# Nanobody variants against the POU-specific domain of POU4F2

The target is the POU-specific domain of human POU4F2 (POU domain, class 4, transcription factor 2). All structures and binding outcomes here come from computation, not from experiment.

Target sequence: DVDADPRDLEAFAERFKQRRIKLGVTQADVGSALANLKIPGVGSLSQSTICRFESLTLSHNNMIALKPILQAWLEEAE

Starting nanobody: QLQLVESGGGLVQAGGSMRLSCAASGTFRNVHVGWHRQAPGKQRELVAKIIRDLTYYDDSVKGRFTISRDNTKNTVYLQMNSLKVEDTAVYYCAAYSLLIPDWEYWGQGTQVTVSS

Backbone model:
Amino acid sequence: DVDADPRDLEAFAERFKQRRIKLGVTQADVGSALANLKIPGVGSLSQSTICRFESLTLSHNNMIALKPILQAWLEEAE
Amino acid sequence: QLQLVESGGGLVQAGGSMRLSCAASGTFRNVHVGWHRQAPGKQRELVAKIIRDLTYYDDSVKGRFTISRDNTKNTVYLQMNSLKVEDTAVYYCAAYSLLIPDWEYWGQGTQVTVSS
């Protein structure tokens, strides 16, 4: 599964960042929109959470947990 | 313009099953859907949510409820098994954007009553 490959996480984070910037959407906007979804088991998302995802400084477990949600964001944007 | 119509609610005995439907008119692609419920005098709470192929459930319903999607019918379902009296509520489906904060559409709700 390509989702588990660390290089795929890095490539995904770069695609997400580039698309977000192209749309003029801030990290805070993404965090706010995702927080409004009230996903069980996921606390408030914030600008810093998105920032750390994009810079690959979240823990590996948190990167894995957040990627599918951000993948859905990216697909809505594309 | 997206419109959501809930159906399938009604009266059911404890231990029974019921399937709720949330039919969407308009473009269903890239629409993320959740089921919420509100018991009398209580705040609306999230029950289950489907985002792409990802599903999320409130702990109180995990193992008993299943959310699913049929894109050919533009419909999201909530299969509720092993129903308890505490599941009694008005159930709402809602659609959300992951891009636009506070963009959301809500159905009008369908009553589910679980009797002992």
């Amino acid at each position: 599964d390509v989702d588990a490959d660390p290089r795929d996480l890095e490539a995904f984070a770069e695609r997400f960042k580039q698309r977000r910037i192209k749309l003029g959407v801030t990290q805070a906007d993404v965090g706010s929109a995702l927080a409004n979804l009230k996903i069980p088991g996921v606390g408030s998302l914030s600008q810093s959470t998105i920032c750390r995802f994009e810079s690959l400084t979240l823990s590996h477990n948190n990167m894995i947990a957040l990627k599918p949600i951000l993948q859905a964001w990216l697909e809505e944007a594309e | 313009q997206l419109q959501l119509v809930e159906s399938g609610g009604g009266l059911v005995q404890a231990g029974g099953s019921m399937r709720l439907s949330c039919a969407a008119s308009g473009t269903f692609r890239n629409v993320h859907v959740g089921w919420h419920r509100q018991a009398p005098g209580k705040q609306r709470e999230l029950v289950a949510k489907i985002i792409r192929d990802l599903t999320y459930y409130d702990d109180s319903v995990k193992g008993r409820f299943t959310i699913s999607r049929d894109n050919t019918k533009n419909t999201v379902y909530l299969q509720m098994n092993s129903l308890k009296v505490e599941d009694t509520a008005v159930y709402y489906c809602a659609a959300y954007s992951l891009l636009i904060p506070d963009w959301e559409y809500w159905g009008q709700g369908t009553q589910v009553t679980v009797s002992s």

Numbering runs sequentially along each chain, without an antibody scheme.

The nanobody sits across two target helices and a loop. From CDR3, Leu98 lies against target Leu34, Leu37, Ala72 and Trp73, Leu99 covers target Trp73, Glu76 and Ala77, and Pro101 meets target Ala33. CDR2 reaches the target's Leu37–Pro40 loop and the helix bearing Pro68 and Ile69, while CDR1 touches target Glu76. This design is the first lead.

## 1. Asn30Ile/His32Val/Arg52Leu

In CDR1, Asn30 rests on target Glu76, and His32 grazes target Ala72 and Glu76. CDR2's Arg52 touches target Ala72 and forms a salt bridge with Glu75. When these mutations are applied, contact with the target should strengthen, and the variant becomes the current lead.

The pose shifts. Leu52 and the unchanged Ile51 meet target Ile69, Val32 brushes target Ala33, and Ile30 touches target Ala72 while its backbone hydrogen-bonds to Glu76. Covering nonpolar Ile69 may outweigh the lost salt bridge, though no single mutation can be credited.

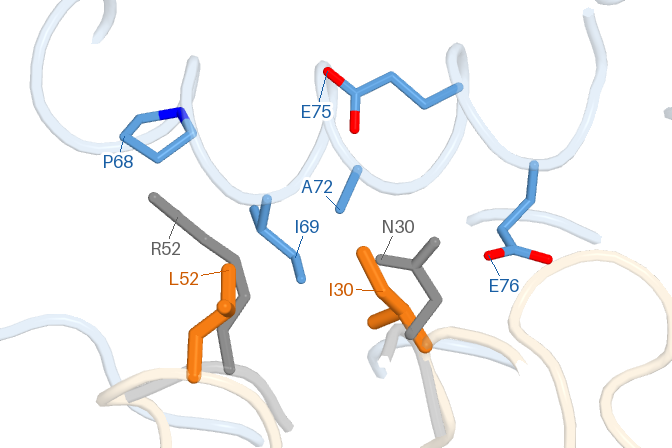
Arg52Leu and Asn30Ile, old binder overlaid on the new pose, with old side chains gray, new ones orange, and target Pro68, Ile69, Ala72, Glu75 and Glu76 blue. Throughout, dashed lines are the polar contacts of just the one model drawn; the text counts only contacts that most of the models share.

## 2. Arg29Tyr/Lys49Phe

Arg29 in CDR1 forms a salt bridge with target Glu76. Lys49 in CDR2 touches target Leu37 and hydrogen-bonds to the backbone of target Ala35. Relative to the current lead, predicted affinity is lowered.

In another shifted pose, Tyr29 hydrogen-bonds to target Glu75 and Phe49 stays on target Leu37, but binder Ile51 and Leu52 leave target Ile69. Losing that packing and both positive charges probably outweighs the new contacts.

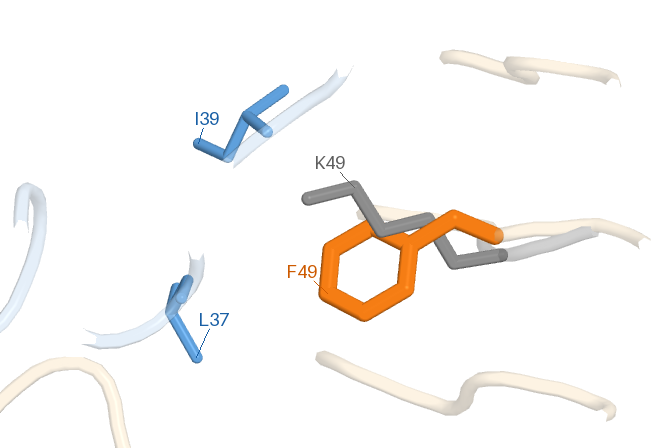
Lys49Phe near target Leu37 and Ile39, with the old binder overlaid on the new pose.

## 3. Ile30Asn/Tyr56Glu

Ile30 contacts target Ala72 and Glu76, and Tyr56 in CDR2 lies on target Asn36 and Leu37. Modelled binding after these mutations is stronger, and both are carried forward.

The restored Asn30 touches target Ala72 and Glu76 and hydrogen-bonds to Glu75, which also gains a salt bridge from binder Arg29. Glu56 lies along target Lys38 and hydrogen-bonds to its backbone. Both choices seem chemically apt, an amide beside acids and an acid beside lysine, but their effects are not separated.

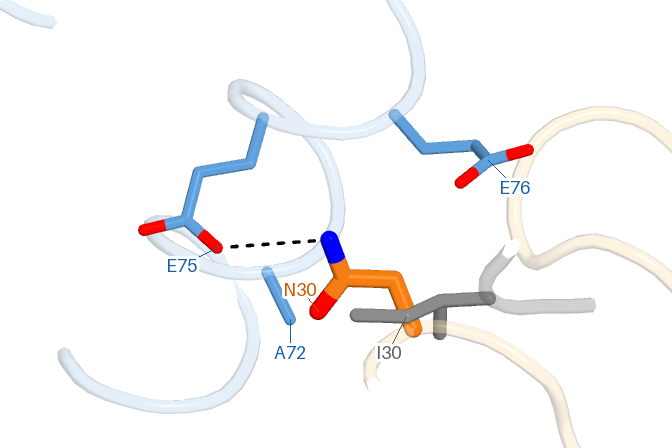
Ile30Asn beside target Ala72, Glu75 and Glu76.

## 4. Asn30Met/Leu98Phe

Asn30 hydrogen-bonds to target Glu75, and Leu98 nestles among target Leu34, Ala72 and Trp73. Judged against the current lead, this variant's predicted hold is far looser.

No reliable pose emerges, so new contacts cannot be read. Methionine lacks the amide's hydrogen-bond donor, and a rigid phenyl ring may not fit where leucine does.

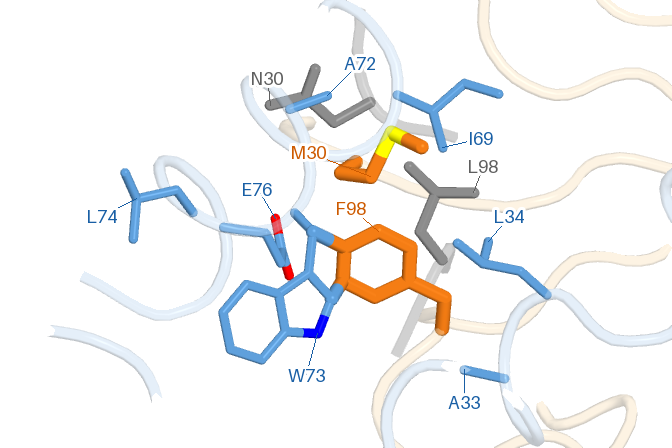
Leu98Phe and Asn30Met among target residues including Leu34, Ala72, Trp73 and Glu76.

## 5. Arg29Lys/Glu56Ile/Tyr96Asp

Arg29 pairs with target Glu75, Glu56 holds target Lys38, and Tyr96 in CDR3 skims target Asn36 and Leu37. With this variant, binding is expected to decrease sharply relative to the current lead.

The binder cannot be placed with confidence. Lysine preserves the charge at 29, so removing the acid at 56 or adding one at 96 seems the likelier cause.

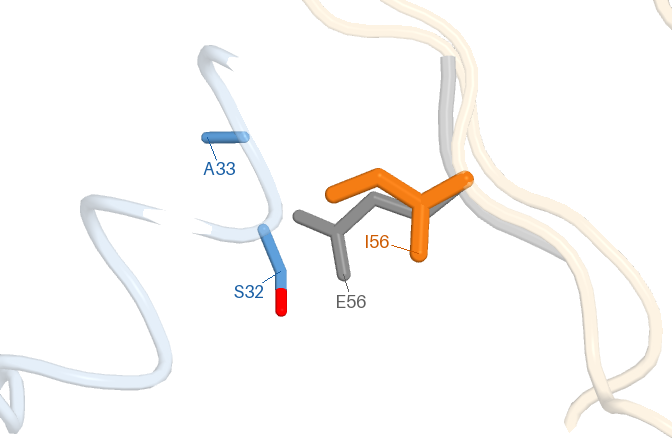
Glu56Ile with target Ser32 and Ala33, the old binder overlaid on the new pose.

## 6. Ile100Ser

Ile100 in CDR3 makes no lasting target contact. When Ile100Ser is applied, binding should persist essentially unchanged, and the current lead stays.

Serine finds no steady partner either, and binder Pro101 loses its contact with target Ala33. Position 100 appears to contribute little directly.

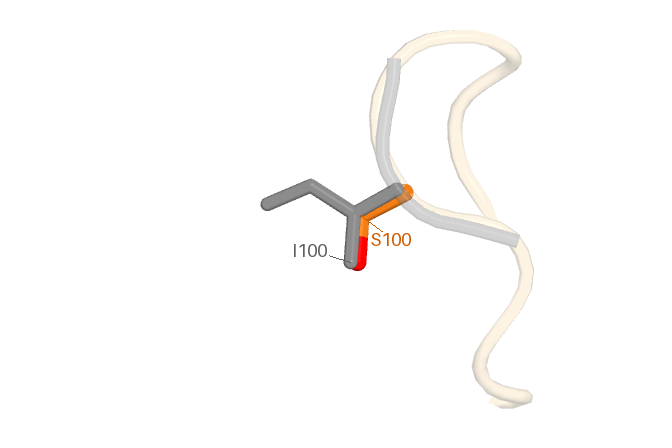
Ile100Ser, with no target residue close enough to draw.

## 7. Arg29Lys/Asn30Ile/Leu54Val

Arg29 and Asn30 both engage target Glu75, while Leu54 in CDR2 lightly brushes the target's Leu37–Pro40 loop. Relative to the current lead, computed affinity is greatly lowered.

There is no trustworthy pose to inspect. Ile30 gives up a side-chain hydrogen bond, but an earlier lead accommodates it, so the shorter Val54 or the combination may matter too.

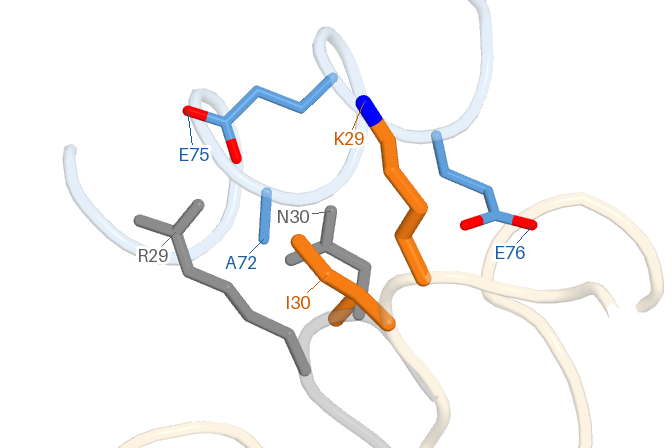
Asn30Ile and Arg29Lys beside target Ala72, Glu75 and Glu76.

## 8. Asn30Ile/Leu54Val

Asn30 contacts target Ala72, Glu75 and Glu76, and Leu54 borders the target loop; this time Arg29 is retained. Predicted binding after these mutations is much weaker.

Again the complex has no dependable pose, so the loss does not require Lys29. Both new side chains branch close to the backbone and may fit poorly, though their shares remain unknown.

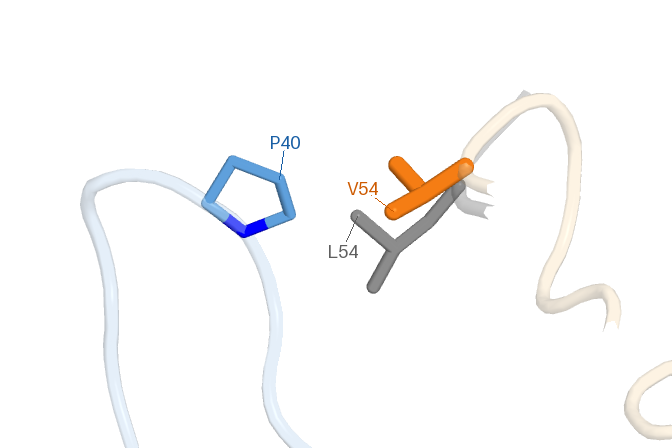
Leu54Val near target Pro40, with the old binder overlaid on the new pose.

## 9. Glu56Trp/Leu99Trp

Glu56 engages target Lys38, and Leu99 covers target Trp73, Glu76 and Ala77. Against the current lead, this variant's modelled hold is far looser.

Its placement is too uncertain to assign contacts. Either bulky indole could crowd the interface, and the negative charge beside target Lys38 is gone.

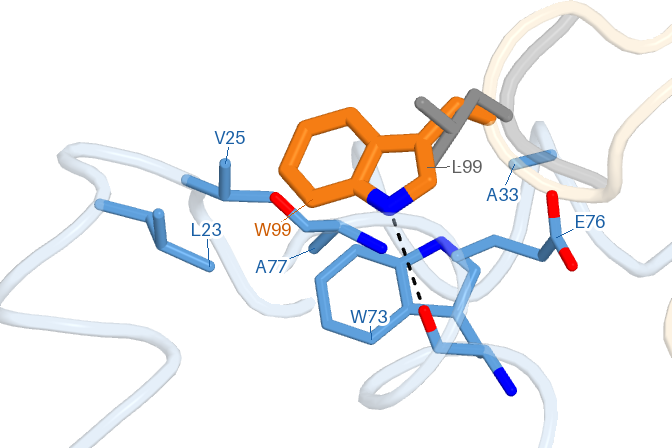
Leu99Trp among target residues including Trp73, Glu76 and Ala77.

## 10. Glu56Asp/Leu99His

Glu56 hydrogen-bonds to the backbone of target Lys38, and Leu99 sits by target Trp73. With these replacements, binding is expected to stay about level with the current lead, which is kept.

Asp56 forms a salt bridge with target Lys38. His99 preserves leucine's packing and hydrogen-bonds to the backbone of target Trp73 and Ala77. The cost of stripping water from these polar groups may offset their new bonds.

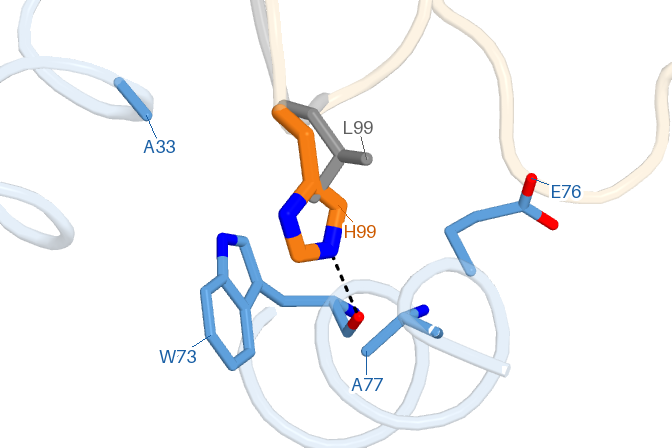
Leu99His beside target Ala33, Trp73, Glu76 and Ala77.

## 11. Leu54Ile/Glu56Ile

Consider replacing Leu54, which grazes the target loop, and Glu56, which bonds to target Lys38. Relative to the current lead, predicted affinity is lowered.

Ile54 reaches target Ile39 and Ile69, and Ile56 still touches target Lys38 but without the hydrogen bond. Binder Lys49 also loses its bond to the backbone of target Asn36. Added nonpolar contact apparently fails to replace these polar links.

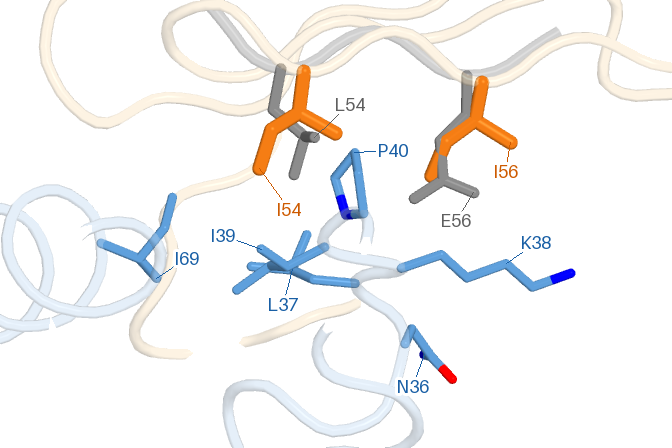
Leu54Ile and Glu56Ile beside target Asn36 through Pro40 and Ile69.

## 12. Phe28Ile/Ile100Ser

Neither Phe28 in CDR1 nor Ile100 touches the target consistently. Computed binding after these mutations is slightly stronger, and the variant becomes the current lead.

The new residues also lack steady partners, so contacts do not explain the gain. Since Ile100Ser alone is neutral, Ile28 or the pairing may subtly adjust loop shape.

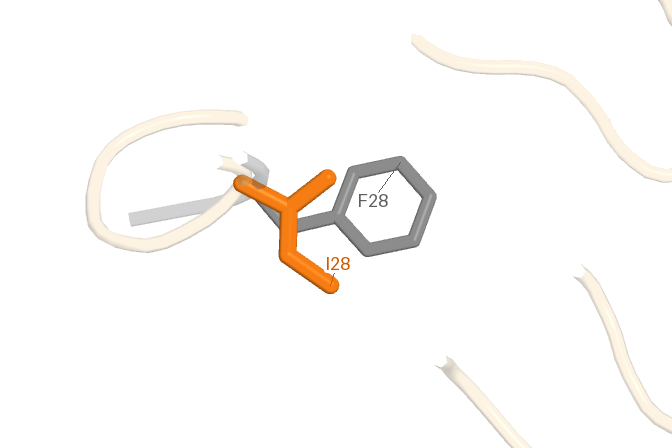
Phe28Ile, with no target residue near enough to show.

## 13. Glu56Asp/Pro101Met

Glu56 lies against target Lys38, and Pro101 against target Ala33. Judged against the current lead, the predicted hold is much looser.

No convincing pose results. Asp56 is tolerated in variant 10, which points suspicion at Met101: proline restricts the backbone and may keep CDR3 in shape.

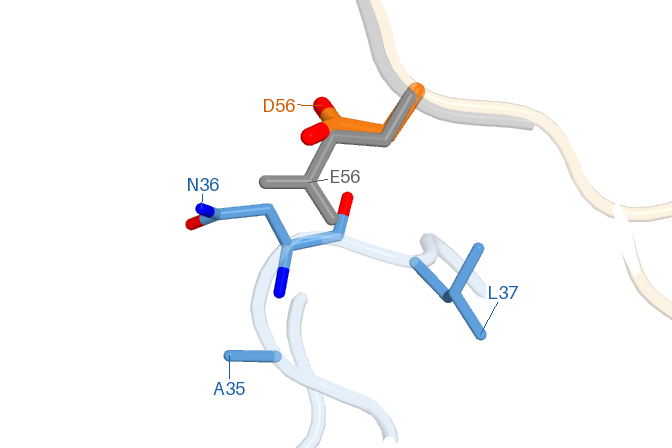
Glu56Asp with target Ala35, Asn36 and Leu37, the old binder overlaid on the new pose.

## 14. Tyr96His

Tyr96 makes only glancing contact with target Asn36 and Leu37. With histidine here, binding is expected to increase relative to the current lead, and the mutation is carried forward.

His96 has no persistent target contact, and binder Ile51 loses its packing against target Leu37. The contacts leave the gain unexplained; a smaller ring may let CDR3 settle more comfortably.

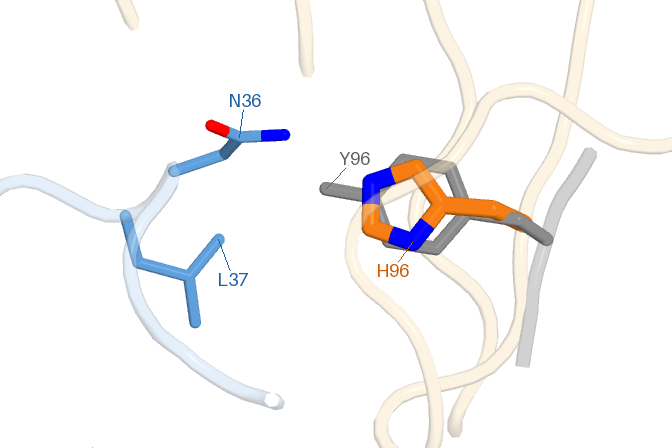
Tyr96His near target Asn36 and Leu37.

## 15. Ile51Met

Ile51 in CDR2 now only skims target Leu37 and Ile69. When Ile51Met is applied, contact with the target should weaken greatly.

Met51 brushes those residues and target Ala72, while losses appear elsewhere: Asn30's hydrogen bond to target Glu76, Leu54's contact with target Ile69, and Glu56's with target Lys38. Branched isoleucine may brace the binding loops in a way flexible methionine cannot.

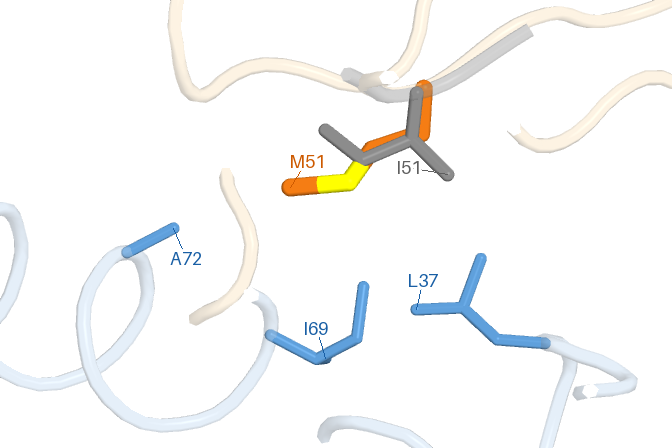
Ile51Met near target Leu37, Ile69 and Ala72.

## 16. Arg29Lys/Ser97Thr/Ser100Asn

Arg29 now just grazes target Glu75. In CDR3, Ser97 has no steady partner and Ser100 brushes target Ala33. Relative to the current lead, predicted affinity is neither clearly raised nor lowered, so the lead stays.

Lys29 forms a salt bridge with target Glu75, while Thr97 and Asn100 remain peripheral. Binder Leu54 moves from target Ile69 to Pro40, and Glu56 leaves target Lys38. Gains and losses plausibly cancel.

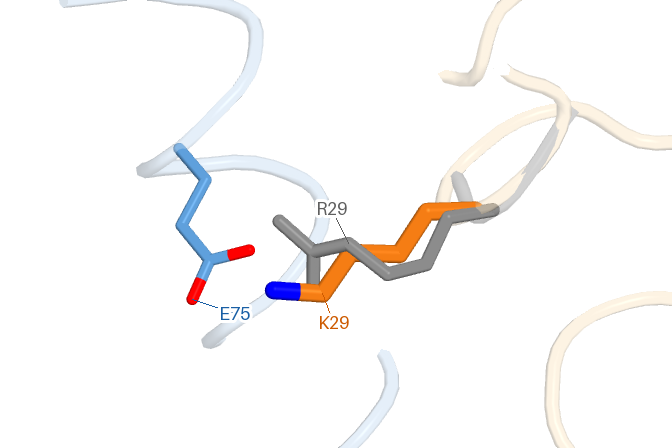
Arg29Lys beside target Glu75.

## The final design and what the target favors

Variant 14 is the best overall, with predicted binding far stronger than the start's and a confidently modelled interface. It carries Phe28Ile/His32Val/Arg52Leu/Tyr56Glu/Tyr96His/Ile100Ser.

Final sequence: QLQLVESGGGLVQAGGSMRLSCAASGTIRNVVVGWHRQAPGKQRELVAKIILDLTEYDDSVKGRFTISRDNTKNTVYLQMNSLKVEDTAVYYCAAHSLLSPDWEYWGQGTQVTVSS

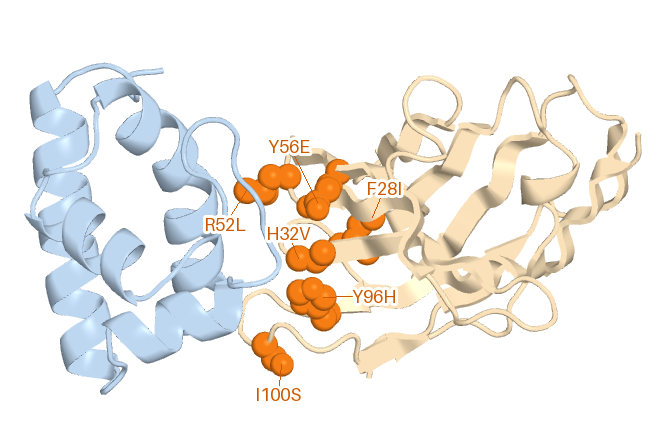
The final complex, target pale blue and binder pale orange, with side chains that differ from the start as orange spheres.

The predictions favor a nonpolar center of moderately sized side chains. Binder Leu98 sits among target Leu34, Ala72 and Trp73, Leu99 covers target Trp73 and Ala77, and Pro101 meets target Ala33. From CDR2, Leu52 and Leu54 cover target Ile69.

Around this center, they favor polar partners: Asn30 for target Glu75 and Glu76, Lys49 for the backbone of target Asn36, and an acid at 56 beside target Lys38. Asp56 and His99 are tolerated together. Binder Ile51 and His96 are preferred despite little direct contact, while position 100 is permissive.

The clearest thing to avoid in the binder is methionine at 51. On the evidence of combined mutations only, the predictions also disfavor Phe98, Trp99, Phe49, Val54, Asp96, Met101 and nonpolar residues at 30 or 56.